# Exploring a minibinder's interface with a Prevotella pyrophosphokinase

The target is Prevotella 2-amino-4-hydroxy-6-hydroxymethyldihydropteridine pyrophosphokinase, an enzyme of folate synthesis.

Target sequence, possibly a single domain: MVMHQVILSLGANYQAEKNLPEAQKSLGQILFSPHYTDAIWTEPIASKRTDLYLNQLVKAQTELDFEALIKAIKEIEIWHGRTPEEREQGIVRIDIDVLEFDGVHHHQRDWERPYVKDLLPQL

The site is mostly helical, mixing nonpolar side chains with charged and polar ones. The minibinder that addresses it has 65 residues.

Starting binder: NESARDRQRRLYLAILTAGADRAAREGKGESARDEVLERARLYVSPEEVEAFARYLERELEKVRQ

Structure prediction before any mutation:
């Protein structure tokens, strides 16, 4: 069995204190030995809304290859209420992104964000 | 030993089951069931979708109690 090392980011700006734990539970179906950072409130970037984001990182292992992980994350986001209409209005119930997969960075712009820099040392 | 593809299929179906269960608790069980089955077709064969539909119906029956 091949296990991949991953770092994911989680973010929400709507009912975030409910939606982050629920997303963590869903991620438990595909992550092994997850190590979650503290969740911190951050100000939105380029959003129609002024709602704060609750952001968190997780380091874990997964059996899924990169493409399969992306698909699984998409399904999780769908079932936690990610709709095009809400996204257009700036409502984010949950966003989950792959920041690192087996040592390879993804979403490189996110690596420069203050919350990522602040939380990475906790992993 | 289970192949990597079979493990992926099982995980996708588990995620879809959890999605249907969440929607049922929000009073949207019928529309969610149909949507979940449609999405299952992306990952598994028609025979597997039919088996999954029977499994899903049993799981959703538990929520209605």
């Amino acid at each position: 069995m091949v296990m991949h090392q991953v770092i994911l980011s989680l973010g929400a700006n709507y009912q975030a204190e409910k939606n982050l734990p629920e997303a963590q539970k869903s991620l438990g179906q595909i992550l092994f030995s997850p190590h979650y950072t503290d969740a911190i409130w951050t100000e939105p970037i380029a959003s129609k809304r002024t709602d704060l984001y609750l952001n968190q990182l997780v380091k874990a292992q997964t059996e899924l290859d990169f493409e399969a992980l992306i698909k699984a994350i998409k399904e999780i986001e769908i079932w936690h209420g990610r709709t095009p209409e809400e996204r257009e209005q700036g409502i984010v119930r949950i966003d989950i992104d792959v920041l690192e997969f087996d040592g390879v960075h993804h979403h490189q712009r996110d690596w420069e964000r203050p919350y990522v820099k602040d939380l990475l040392p906790q992993l | 030993n289970e192949s990597a593809r079979d493990r992926q299929r099982r995980l996708y179906l588990a995620i879809l089951t959890a999605g249907a269960d969440r929607a049922a608790r929000e009073g949207k069980g019928e529309s969610a069931r149909d949507e979940v089955l449609e999405r299952a077709r992306l990952y598994v064969s028609p025979e597997e979708v039919e088996a999954f539909a029977r499994y899903l119906e049993r799981e959703l029956e538990k929520v209605r109690q």

All structures and binding effects here are computed, so experiments might tell a different story. Each variant is built from, and compared with, the incumbent, the best design so far. Target residues are labelled as such, and all others belong to the binder.

## 1. Position 8

What does threonine in place of Gln8 do, given that the glutamine rests against target Leu64 and Ala68?

Predicted affinity is higher, and this variant becomes the incumbent. Thr8 keeps only the contact with target Leu64, while Arg39 gains one with target Trp79. A compact side chain may suit this nonpolar patch better than a long amide.

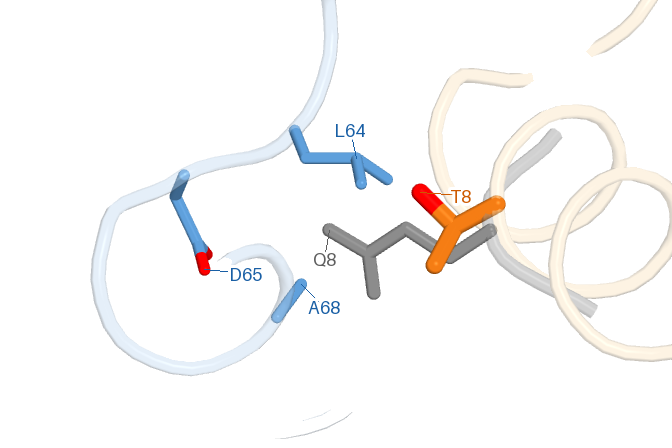
Threonine in place of Gln8 near target Leu64 and Ala68, with the old side chain gray, the new one orange and target residues blue. In every panel, a dashed line is a polar contact in that particular model; only those that persist from model to model count as bonds in the text.

## 2. Position 19

Gly19 grazes target Trp79. What follows from alanine in place of Gly19?

Predicted affinity is far lower, and the incumbent stays. No reliable binding pose emerges, possibly because this design leaves little room for a methyl group beside the ring.

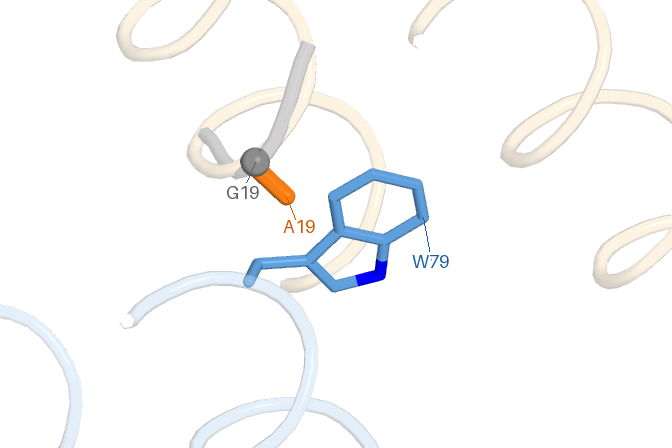
Alanine in place of Gly19, overlaid on the incumbent's pose beside target Trp79.

## 3. Positions 14, 15, 16 and 35

Ala14's backbone hydrogen-bonds to target Gln29, Ile15 meets target Ala72, Glu75 and Ile76, and Leu16 and Glu35 touch target Trp79. What about serine in place of Ala14, methionine in place of Ile15, phenylalanine in place of Leu16 and tyrosine in place of Glu35?

The variant is dropped, with far lower predicted affinity. Its placement is uncertain, and although disturbed central packing is plausible, no single substitution can be blamed.

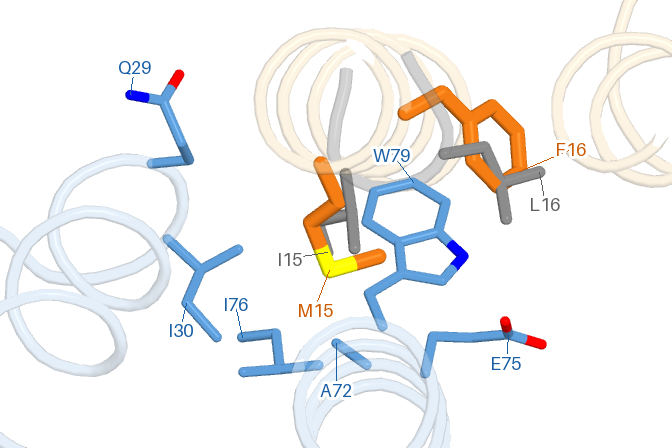
Methionine in place of Ile15 and phenylalanine in place of Leu16, near target Ala72, Ile76 and Trp79.

## 4. Positions 4, 16 and 18

Ala4 has no lasting target contact, Leu16 leans on target Trp79, and Ala18 brushes target Gln29. How do arginine in place of Ala4, phenylalanine in place of Leu16 and glutamate in place of Ala18 fare?

Predicted affinity is lower, so none is kept. Arg4 skims target Asp65, Phe16 meets target Glu75 and Trp79, and Glu18 hydrogen-bonds to target Ser26. However, Ala14, Ile15 and Arg39 lose contacts, and Arg25 approaches the similarly charged target Lys25. These costs may outweigh the gains.

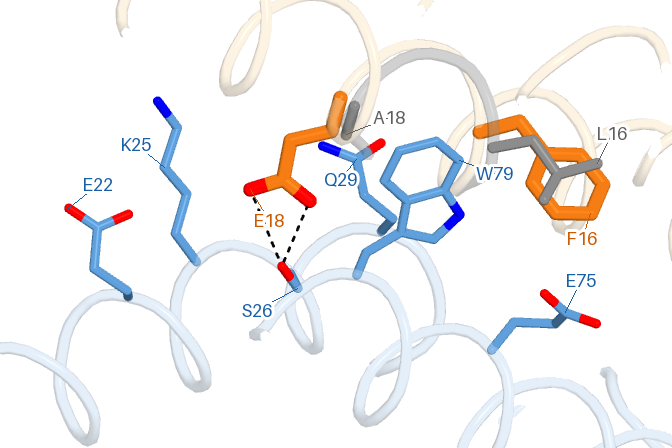
Glutamate in place of Ala18 and phenylalanine in place of Leu16, near target Ser26, Glu75 and Trp79.

## 5. Positions 14, 35 and 36

Ala14's backbone bonds to target Gln29, while Glu35 and Val36 lie against target Trp79. What comes of valine in place of Ala14, tyrosine in place of Glu35 and threonine in place of Val36?

Far lower predicted affinity rules them out, and no dependable pose appears. Valine's weak helix preference or altered packing around the tryptophan could contribute.

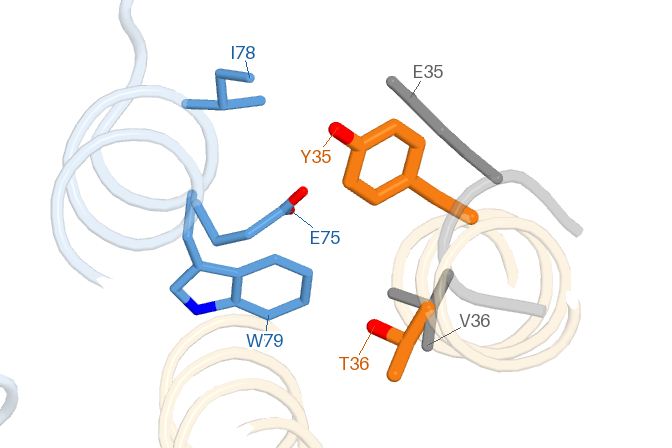
Tyrosine in place of Glu35 and threonine in place of Val36, near target Ile78 and Trp79.

## 6. Positions 16, 19 and 43

Leu16 and, faintly, Gly19 touch target Trp79, while Tyr43 hydrogen-bonds to target Glu75. What happens with isoleucine in place of Leu16, glutamate in place of Gly19 and tryptophan in place of Tyr43?

The incumbent holds, as predicted affinity is much lower. Without a trustworthy pose, crowding at position 19 and the missing tyrosine hydroxyl are only candidate causes.

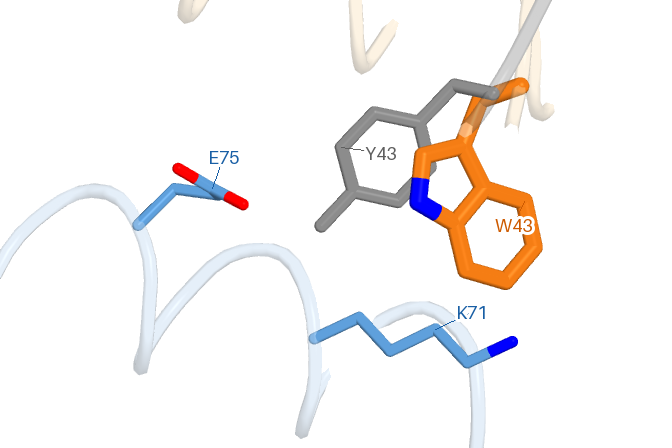
Tryptophan in place of Tyr43, overlaid on the incumbent's pose near target Lys71 and Glu75.

## 7. Positions 7, 15 and 35

Arg7 forms a salt bridge with target Glu63, Ile15 sits against target Ala72, Glu75 and Ile76, and Glu35 meets target Trp79. What about lysine in place of Arg7, methionine in place of Ile15 and glutamine in place of Glu35?

These conservative substitutions give far lower predicted affinity and are discarded. The pose is unresolved, but flexible methionine may fit less snugly than branched isoleucine.

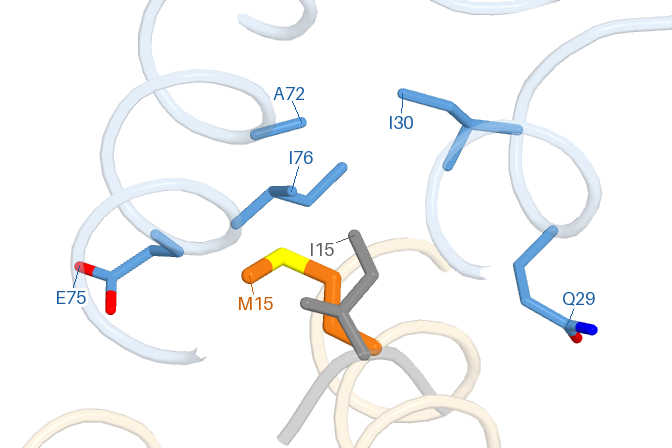
Methionine in place of Ile15, near target Ala72, Glu75 and Ile76.

## 8. Positions 3, 8, 12 and 42

Thr8 touches target Leu64, Tyr12 covers target Ala68, Lys71 and Ala72, and Ser3 and Leu42 lack steady target partners. How do aspartate in place of Ser3, glutamine in place of Thr8, lysine in place of Tyr12 and valine in place of Leu42 fare?

Predicted affinity is far lower, and the set is rejected. No clear pose forms. Undoing the threonine gain and putting a positive charge near target Lys71 might both hurt.

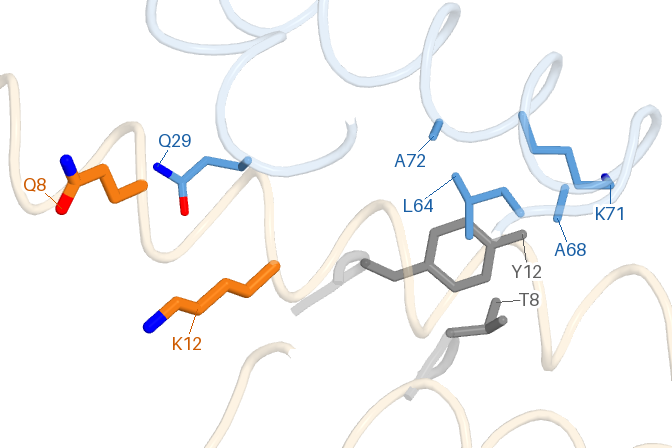
Lysine in place of Tyr12 and glutamine in place of Thr8, near target Leu64, Ala68 and Lys71.

## 9. Positions 19, 23 and 35

Target Trp79 touches Glu35 and just reaches Gly19, while Ala23 has no regular target contact. What follows from alanine in place of Gly19, glycine in place of Ala23 and proline in place of Glu35?

Nothing carries forward: predicted affinity is much lower and the pose doubtful. Ala19 alone already harms this incumbent, and glycine and proline probably weaken the helices.

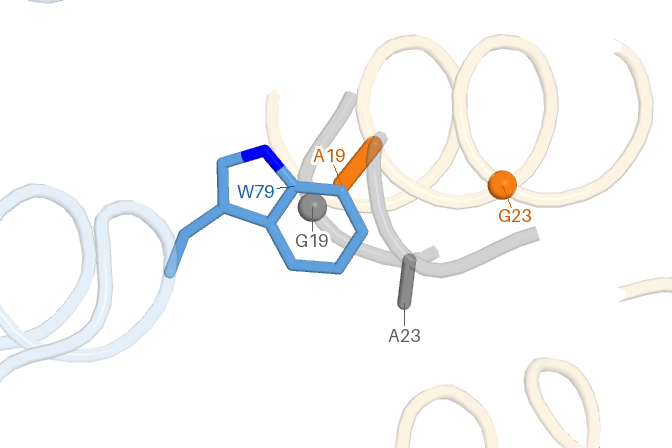
Alanine in place of Gly19 and glycine in place of Ala23, with target Trp79.

## 10. Positions 7, 11, 22 and 39

Arg7, Arg22 and Arg39 form salt bridges with target Glu63, Glu22 and Glu75 respectively, and Leu11 meets target Ile30 and Leu64. What about lysine in place of Arg7, valine in place of Leu11, asparagine in place of Arg22 and histidine in place of Arg39?

With far lower predicted affinity and no settled pose, the variant is dropped. Asparagine and histidine, shorter and largely uncharged, probably cannot sustain the bridges.

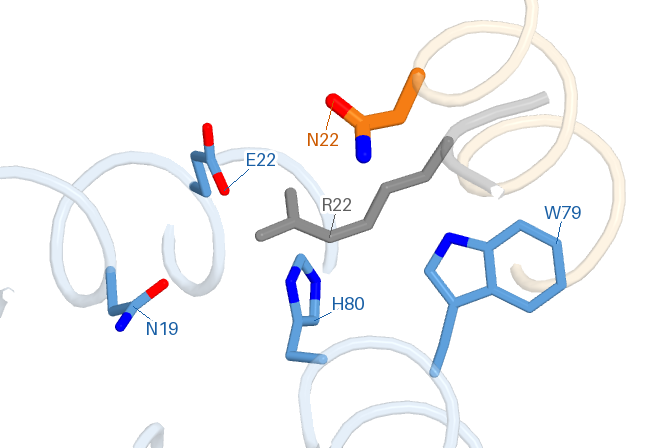
Asparagine in place of Arg22, near target Glu22, Trp79 and His80.

## 11. Positions 19 and 43

Gly19 skims target Trp79, and Tyr43 hydrogen-bonds to target Glu75. What do alanine in place of Gly19 and phenylalanine in place of Tyr43 do?

Predicted affinity is again far lower, leaving the incumbent standing. The pose is uncertain, and since Ala19 could explain the loss alone, the hydroxyl's value remains unknown.

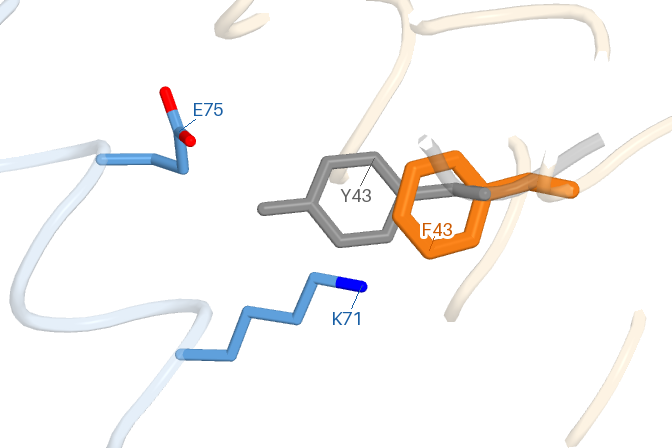
Phenylalanine in place of Tyr43, near target Lys71 and Glu75.

## 12. Positions 7 and 11

Arg7 touches target Met1 and pairs with target Glu63, while Leu11 meets target Ile30 and Leu64. What happens with just lysine in place of Arg7 and valine in place of Leu11?

Predicted affinity is essentially unchanged, and the incumbent stays. Lys7 preserves the salt bridge, and Val11 still reaches target Leu64. This tolerance points to position 22, 39 or both as the trouble in variant 10.

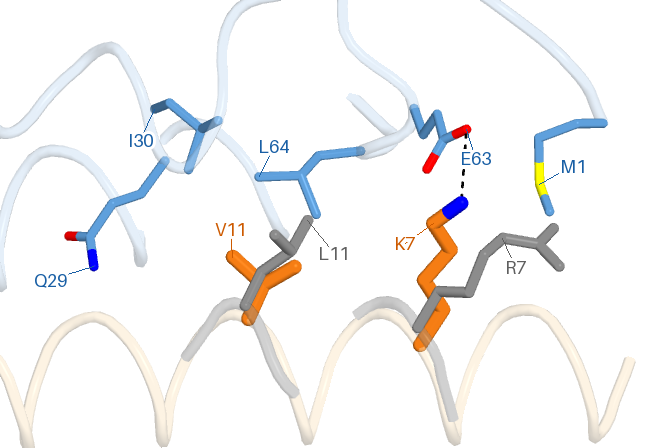
Valine in place of Leu11 and lysine in place of Arg7, near target Ile30, Glu63 and Leu64.

## 13. Positions 18 and 21

Ala18 lightly touches target Gln29, and Asp21 has no steady target partner. How do glutamate in place of Ala18 and valine in place of Asp21 fare?

Predicted affinity is far higher, making this the incumbent. Glu18 hydrogen-bonds to target Ser26 and Gln29, and Arg22 to target His80, although Ala14 loses its backbone bond. Glutamate's reach plausibly helps, but Val21, while making no lasting target contact, may contribute by removing a nearby negative charge.

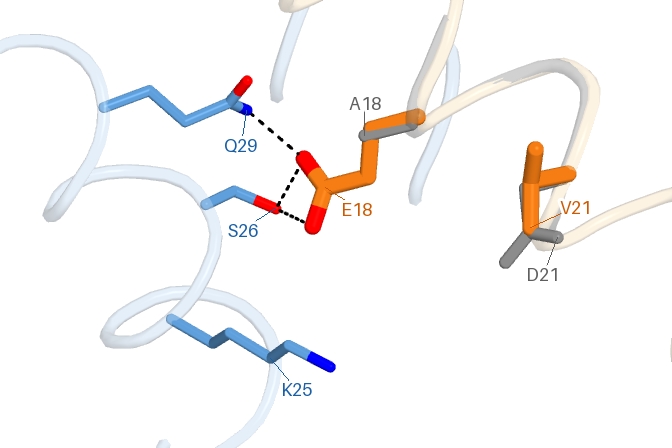
Glutamate in place of Ala18 and valine in place of Asp21, with target Lys25, Ser26 and Gln29.

## 14. Positions 15 and 42

Ile15 nestles against target Ala72, Glu75 and Ile76, whereas Leu42 has no consistent target contact. What comes of tyrosine in place of Ile15 and phenylalanine in place of Leu42?

Both are discarded, for predicted affinity is much lower. No convincing pose results, perhaps because a ring is too bulky for position 15.

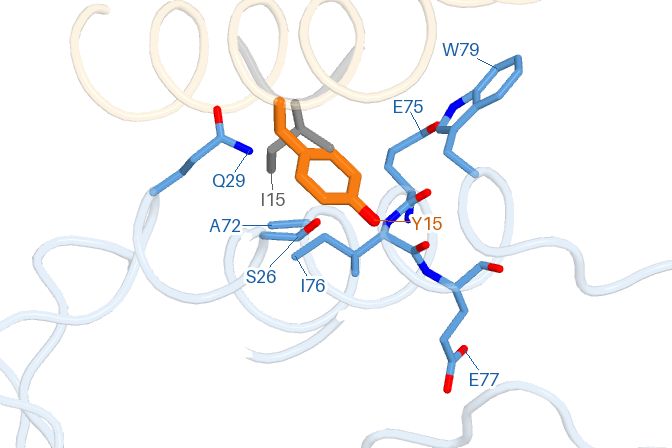
Tyrosine in place of Ile15, overlaid on the incumbent's pose near target Ala72, Glu75 and Ile76.

## 15. Position 16

Leu16 rests on target Trp79. What does phenylalanine in place of Leu16 do alone?

It gives far lower predicted affinity and is not kept. Phe16 lies against target Glu75 instead, and Arg22 loses its packing with target His80, suggesting that the ring unsettles the fit.

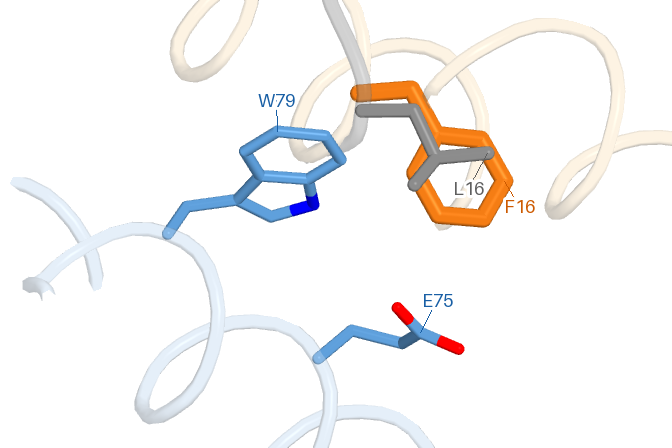
Phenylalanine in place of Leu16, near target Glu75 and Trp79.

## 16. Positions 12, 16 and 31

Tyr12 hydrogen-bonds to target Ala68's backbone and touches target Lys71 and Ala72. Leu16 meets target Trp79, and Ser31 lacks a steady target contact. What about isoleucine in place of Tyr12, phenylalanine in place of Leu16 and glutamate in place of Ser31?

Higher predicted affinity carries all three into the incumbent. Ile12 touches target Ala72 and Phe16 target Glu75, while Glu31 stays unengaged. Arg10 gains a salt bridge with target Glu63 and Thr8 reaches target Ala68, though Arg22 releases target His80. A smaller residue at 12 may let the helix shift to accommodate phenylalanine.

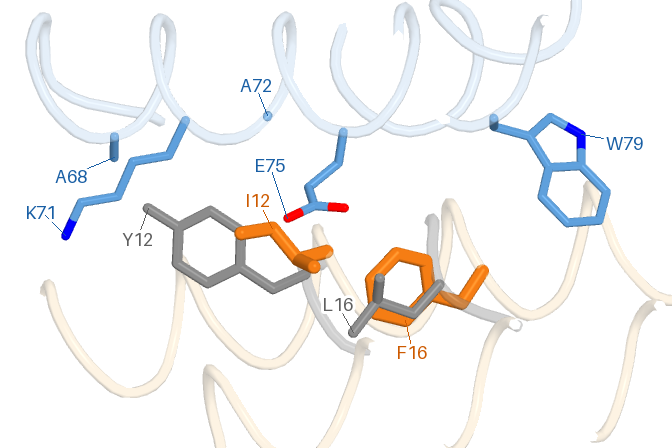
Isoleucine in place of Tyr12 and phenylalanine in place of Leu16, near target Ala72, Glu75 and Trp79.

## 17. Position 39

Arg39 forms a salt bridge with target Glu75. What follows from lysine in place of Arg39?

Predicted affinity is far lower, so arginine stays. The binder cannot be placed reliably. Charge alone seems insufficient, perhaps because arginine's reach and broad hydrogen-bonding group matter.

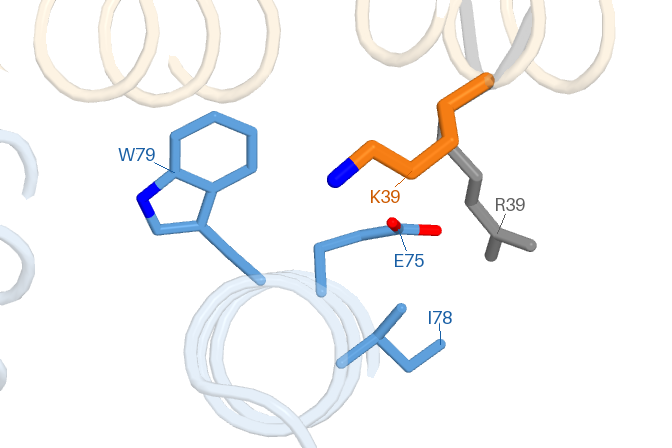
Lysine in place of Arg39, overlaid on the incumbent's pose near target Glu75 and Trp79.

## 18. Positions 11, 19, 34 and 55

Leu11 touches target Leu64, Gly19 grazes target Trp79, and neither Asp34 nor Tyr55 steadily meets the target. How do alanine in place of Leu11, alanine in place of Gly19, arginine in place of Asp34 and aspartate in place of Tyr55 fare?

Predicted affinity is higher, and all four are kept. Ala11 still touches target Leu64, while Ala19 and Phe16 now both press against target Trp79. Trimming position 11, or substitutions inherited since variant 2, may make room for the previously harmful methyl group, but no variant isolates the cause.

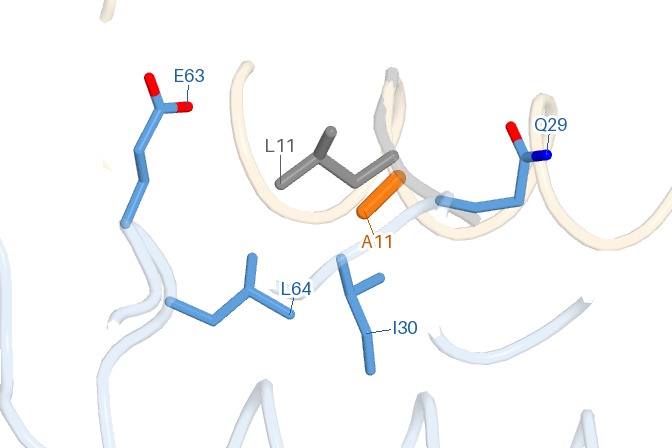
Alanine in place of Leu11, near target Ile30 and Leu64.

## What the predictions favor

Variant 18 is the overall best, with far higher predicted affinity than the start. It carries the new residues Thr8, Ala11, Ile12, Phe16, Glu18, Ala19, Val21, Glu31, Arg34 and Asp55.

Final binder: NESARDRTRRAILAIFTEAAVRAAREGKGEEARREVLERARLYVSPEEVEAFARDLERELEKVRQ

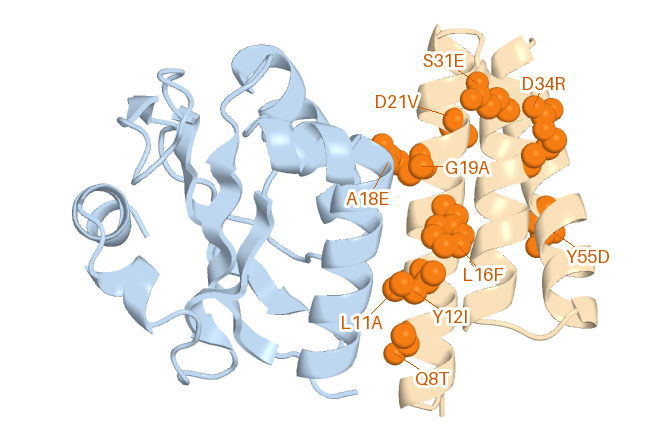
The final complex, with the target pale blue, the binder pale orange and side chains that differ from the start as orange spheres.

The predictions favor a largely nonpolar face on the binder's first helix. Compact side chains at 8, 11 and 12 meet target Ala68, Leu64 and Ala72, and isoleucine at 15 fits beside target Ile30 and Ile76. Phe16 and Ala19 surround target Trp79, joined by Glu35 and Val36 from the second helix.

Around this core they favor long polar side chains: glutamate at 18 for target Ser26, arginine at 22 for target His80, and arginine at 10 for target Glu63. Target Glu75 pairs with Tyr43 and with Arg39, where even lysine is a poor replacement.

They disfavor combinations that replace Ile15, strip out the arginines at 22 and 39, or introduce helix breakers. Extra bulk at 16 or 19 lowers predicted affinity when tried alone, yet appears in improved variants that also shrink position 12 or 11, so these positions are best designed together.